# Side-chain swaps in a minibinder against a Pontibacter STAS/SEC14 domain protein

The binder covered a surface of the target, a STAS/SEC14 domain-containing protein from Pontibacter, where strands, loops and a helix presented aromatic and aliphatic side chains among charged ones. The 70-residue minibinder met this surface mainly with its second and third helices.

Target sequence: MVLSSTPYHHVEYYQPHNVIVSQWYGACSSEEYREALYTFLNFVRSNNVPYAISDRRMLPSISLEDLEWTLDEYLEDFCKLPLKRYAFINSFDPVAEKQIQQLIEREKQLPFPFKIKVFQDLTSAYRWVLEEDEV

Starting binder: MSEEEKEERIEISVEYLARNYKIYKDAGLDQEVIDVLISAEKTMVDIAINMGVSFEMVLKKMELDVKKLQ

Backbone model:
Amino acid sequence: MVLSSTPYHHVEYYQPHNVIVSQWYGACSSEEYREALYTFLNFVRSNNVPYAISDRRMLPSISLEDLEWTLDEYLEDFCKLPLKRYAFINSFDPVAEKQIQQLIEREKQLPFPFKIKVFQDLTSAYRWVLEEDEV
Amino acid sequence: MSEEEKEERIEISVEYLARNYKIYKDAGLDQEVIDVLISAEKTMVDIAINMGVSFEMVLKKMELDVKKLQ
């Protein structure tokens, strides 16, 4: 089920496995970037979605202002989501890859109720989000 | 982007999807899982066909030379 589709962002829910896949494509304005993140957040929250993948392979670097907003404001709401597992897929852009690393480092400092992991491909990410919970 | 460039990107995209399908099948994944993975990759490639600079970045990272896998 397609939840949102724009020239820069596509969000699809795969109901057989209860996984949201959020895929990014190219650059967008600050307004577009921030709106897309809250579109994802609002759907996960409203539907109690347990598994999500953020496919950032084609997401270029974002502005410093948007990165700081993500780190300082968005992550506060993100860490309260009812997820069980959330996977990043690293960007092909080296600068964006470093920004993803900054997100990961900040996330280690927050009390997350769910697991977060970084992957290089969709297959590995999808397998991991569908694994059974460990004790 | 010219029509010739768009057609070339489509051909590369078809090869990419076929390669991923084969990888998933050879890995023994259930067809339902394969269908989800192929759907997500198709979405990425379809949008990338209409993107300028970003498609070049995708090509560089994905190893699109399917002919060398035979």

All structures and effects on binding described here were computed, and should be read as plausible estimates rather than measurements.

## Ala40Ile

Binder Ala40, in helix 2, made only a backbone hydrogen bond to target Gln23. With isoleucine there, the mutant came out far ahead in the prediction and became the running best. Ile40 kept the bond and packed against target Tyr14, Val21 and Leu122, probably filling hydrophobic space that alanine left open. Elsewhere, binder Asp65 replaced Glu41 as the salt-bridge partner of target Arg57 and gained hydrogen bonds to target Leu122 and Thr123.

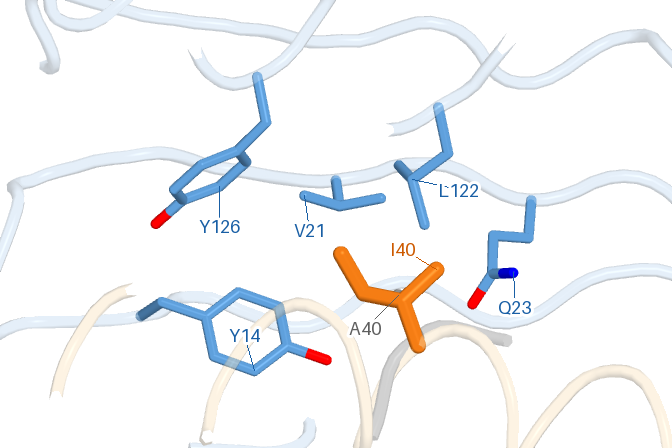
Ala40Ile, with the old side chain in gray, the new one in orange, and target Tyr14, Val21, Gln23, Leu122 and Tyr126 in blue. These views use one predicted model apiece and draw its polar contacts as dashes; the text follows the consensus of the predictions, so the two can differ.

## Ile40Gly

The next swap replaced that isoleucine, seated against target Tyr14, Val21 and Leu122, with glycine. The modelled interface deteriorated sharply, and Ile40 stayed. Glycine only grazed target Tyr14 and Gln23, so lost packing was the likely cause, perhaps compounded by glycine's low helix propensity.

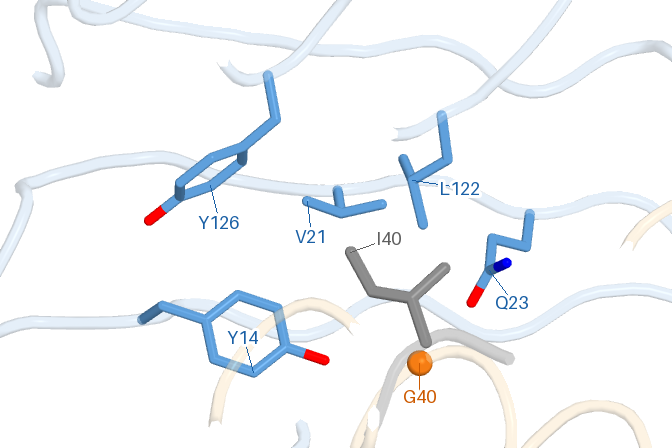
Ile40Gly among target Tyr14, Val21, Gln23 and Leu122.

## Leu64Phe

Binder Leu64, in helix 3, lay in light contact with target Phe92 and Asp121. The phenylalanine mutant was a poorer predicted binder and was set aside. Its ring rested on Asp121, and a carboxylate may have been an unsuitable neighbor for a large nonpolar group.

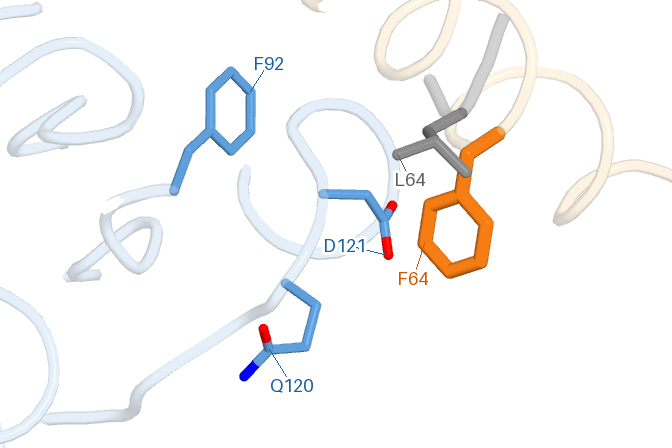
Leu64Phe beside target Phe92, Gln120 and Asp121.

## Val36Ile

In helix 2, binder Val36 packed against target Tyr14 and Tyr126. Enlarging it to isoleucine was predicted to be damaging, so valine remained. Ile36 retained both tyrosines and also reached target His17. These contacts did not explain the loss, although room here may have been limited.

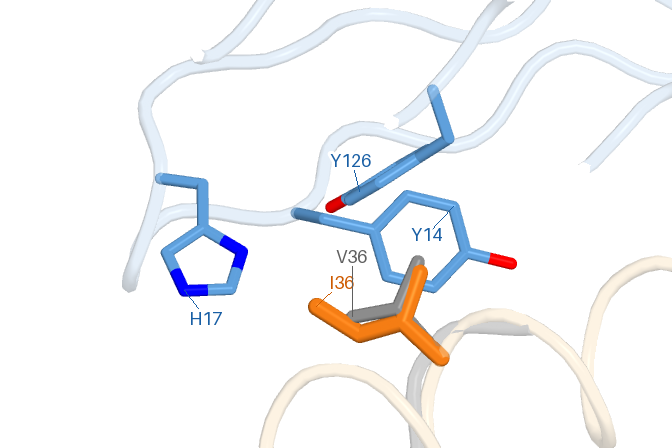
Val36Ile with target Tyr14, His17 and Tyr126.

## Lys68Asn

Near the end of helix 3, binder Lys68 formed a salt bridge with target Asp121. Asparagine was predicted to be tolerated, leaving the running best unchanged. The shorter, neutral side chain scarcely reached target Asp121 and Ser124, suggesting that the salt bridge contributed little.

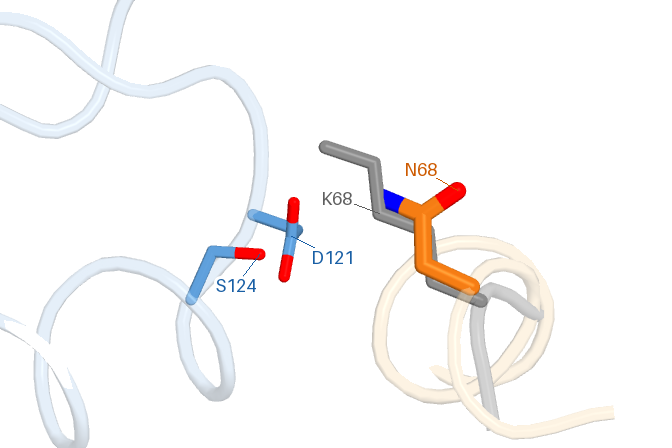
Lys68Asn near target Asp121 and Ser124.

## Ser54Asp

Binder Ser54, in the loop before helix 3, had no consistent contact with the target. The aspartate mutant was expected to be a much stronger binder and was carried forward with Ile40.

Asp54 itself only brushed target Met58. Elsewhere, binder Leu29, Ile47 and Lys60 gained packing against target Arg127, His10 and Phe92, respectively, while Ile40 lost target Val21. The benefit was probably indirect: aspartate often stabilizes the start of a helix, and it may have adjusted how the binder sat.

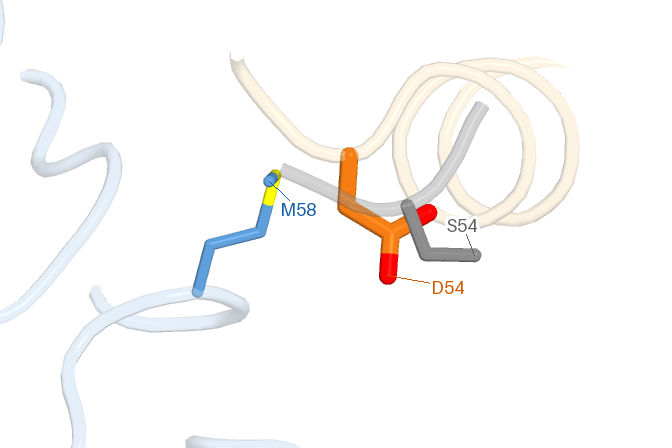
Ser54Asp next to target Met58.

## Leu29Ile

Binder Leu29, in the loop between helices 1 and 2, now leaned on target Arg127. Its isoleucine mutant fell far behind in the prediction and was dropped. Ile29 hardly met Arg127, and binder Met51 lost contact with target Pro7. These modest changes did not readily account for so large an effect.

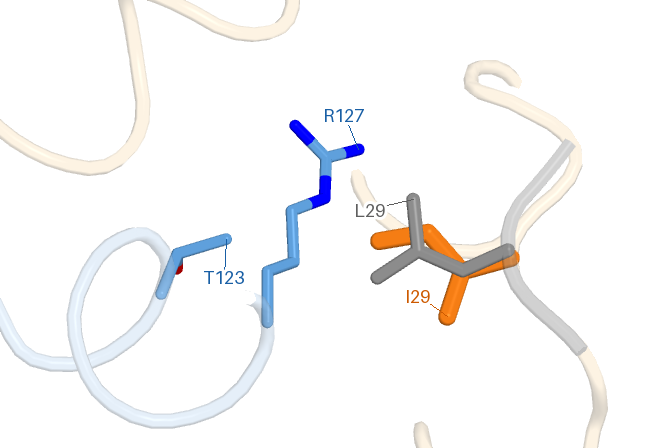
Leu29Ile alongside target Thr123 and Arg127.

## Val36Arg

Arginine was then placed at binder position 36, where valine lay against target Tyr14 and Tyr126. This was a far poorer predicted binder, and the swap was not kept. Arg36 gained a salt bridge to target Glu12 and still touched both tyrosines, but binder Tyr24 and Val33 lost their contacts with target Thr123 and Tyr126, respectively. As with isoleucine, extra bulk may have disturbed the surrounding fit.

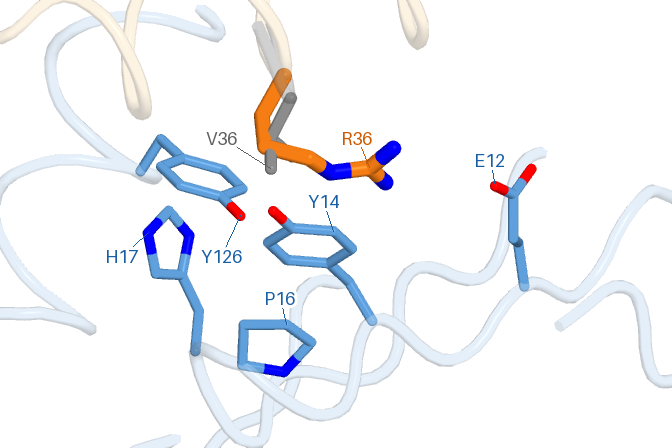
Val36Arg amid target Glu12, Tyr14, Pro16, His17 and Tyr126.

## Glu41His

In the running best, binder Glu41 of helix 2 had no stable partner on the target. The modelled interface improved with histidine, which joined Ile40 and Asp54 in the new running best. His41 made only glancing contact with target Leu122, while binder Val36 gained packing against target Pro16, and binder Val58 against target Tyr25. A small repositioning seemed a likelier cause than any direct interaction of the histidine.

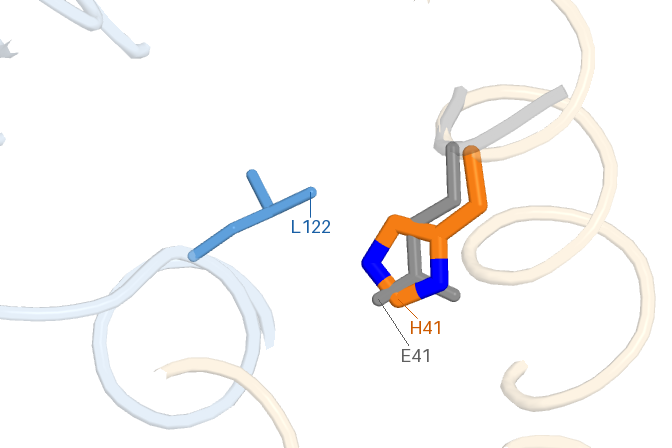
Glu41His beside target Leu122.

## Met57Trp

Binder Met57, in helix 3, sat against target Met58 and Phe92. A tryptophan mutant came out about level in the prediction, so methionine was retained. The indole kept the same partners, suggesting that this hydrophobic patch accepted more bulk without rewarding it.

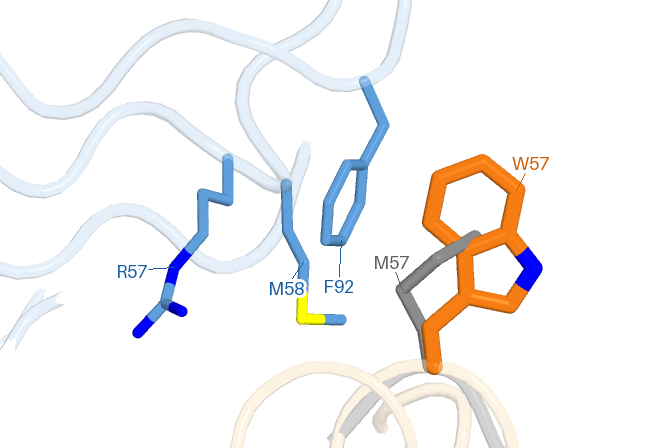
Met57Trp with target Arg57, Met58 and Phe92.

## Asp65Val

Binder Asp65, in helix 3, formed a salt bridge with target Arg57 and hydrogen bonds with Thr123 and the backbone of Leu122, while lying near the like charge of target Asp121. Valine was predicted to be severely damaging and was rejected. The mutant could not be placed reliably on the target, plausibly because valine's side chain could supply neither charge nor hydrogen bonds.

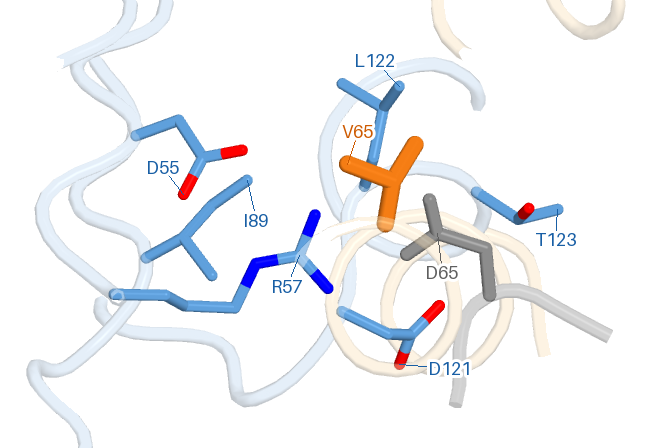
Asp65Val overlaid on the earlier design's pose, with target Arg57, Asp121, Leu122 and Thr123.

## Asp65Met

Methionine put a longer, flexible side chain where the same aspartate engaged target Arg57, Leu122 and Thr123. The mutant was expected to be a much weaker binder, and Asp65 stayed. Met65 merely skimmed target Arg57 and Asp121, and binder Lys68 lost its salt bridge. Nonpolar reach apparently could not replace the polar network.

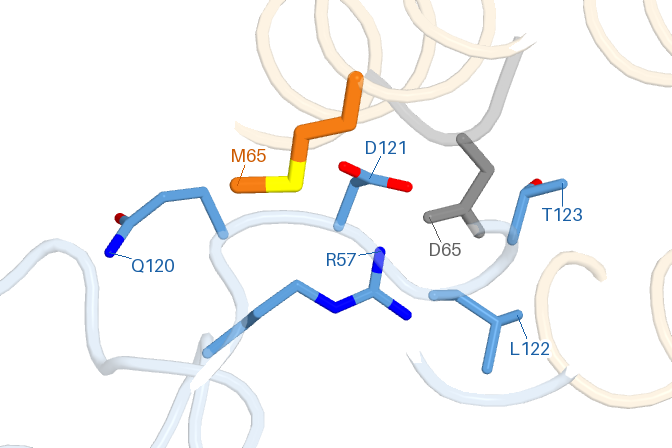
Asp65Met near target Arg57, Asp121, Leu122 and Thr123.

## Asp65Lys

Lysine reversed the charge of binder Asp65, which lay near both target Arg57 and Asp121. It came out far behind in the prediction and was discarded. No dependable binding arrangement emerged. Repulsion from Arg57 may have contributed, but loss of the carboxylate was the feature common to all the swaps here.

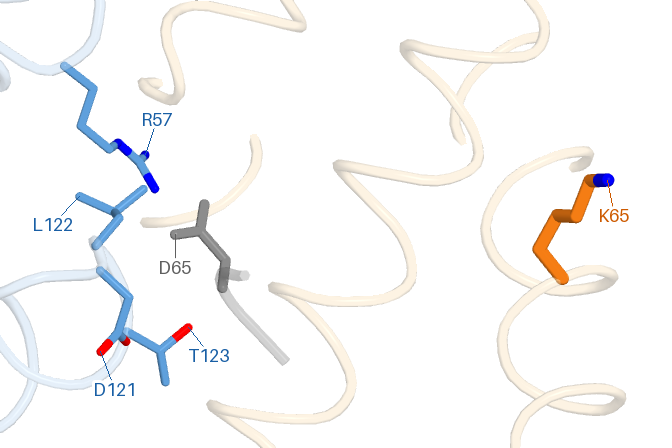
Asp65Lys superimposed on the earlier design's pose, with target Arg57, Asp121, Leu122 and Thr123.

## Lys60Glu

Binder Lys60, in helix 3, rested against target Phe92. Glutamate left predicted binding essentially unchanged and was not adopted. Glu60 kept only a faint contact with the ring, implying that neither the packing nor the charge at this position mattered much.

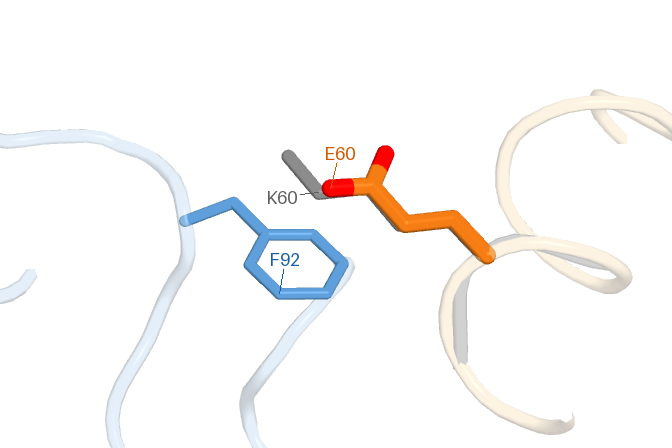
Lys60Glu next to target Phe92.

## Lys68Asp

The binder lysine that paired with target Asp121 was next swapped for aspartate. The reversal was predicted to be tolerated, and the running best stood. Asp68 placed a like charge near Asp121 without evident cost. Together with the asparagine result, this suggested a peripheral site where solvent could soften charge interactions.

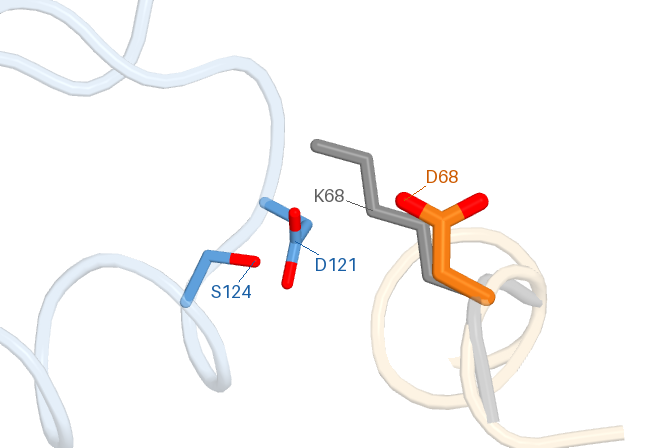
Lys68Asp beside target Asp121 and Ser124.

## Leu29Ile with His41 present

Binder Leu29, still against target Arg127, was again swapped for isoleucine, now in the design carrying His41. This time the mutant came out roughly even in the prediction, and leucine was kept. Ile29 lightly touched target Thr123 and Arg127. Because the Arg127 packing weakened both times, the earlier penalty may have reflected the sequence background or variability in the prediction.

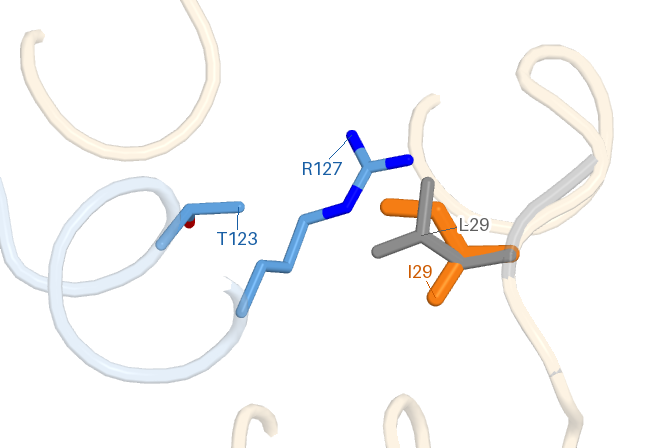
Leu29Ile with target Thr123 and Arg127.

## Ala40Ile+Glu41His+Ser54Asp

The best design overall combined these three swaps. It was a far better predicted binder than the start, and its interface was modelled with confidence.

Final binder: MSEEEKEERIEISVEYLARNYKIYKDAGLDQEVIDVLISIHKTMVDIAINMGVDFEMVLKKMELDVKKLQ

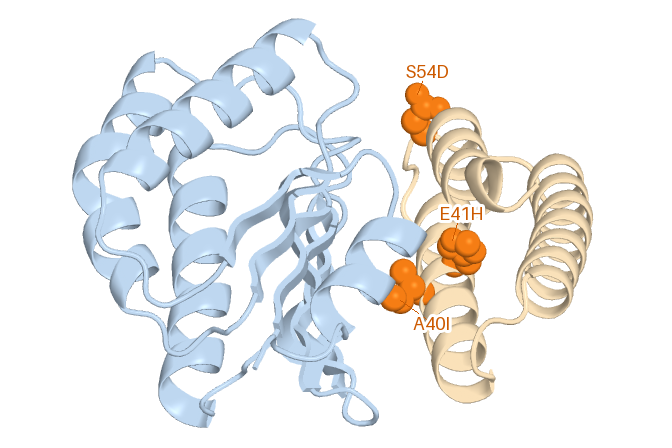
The final complex, with the target in pale blue, the binder in pale orange, and the side chains changed by Ala40Ile+Glu41His+Ser54Asp as orange spheres.

The predictions favored two anchors on the binder: a substantial hydrophobic side chain such as isoleucine at position 40, against target Tyr14 and Leu122, and aspartate at 65, engaging target Arg57 and the backbone of Leu122. Around them, a compact valine at 36 suited target Tyr14 and Tyr126, and either methionine or tryptophan at 57 covered target Met58 and Phe92. Aspartate at 54 and histidine at 41 were preferred despite little direct contact, whereas charge at 60 and 68 mattered little.

The swaps to avoid, on this computed evidence, were glycine at 40, larger residues at 36, phenylalanine at 64, and nonpolar or positive side chains at 65. Leucine remained the safer choice at 29, although the results there were mixed.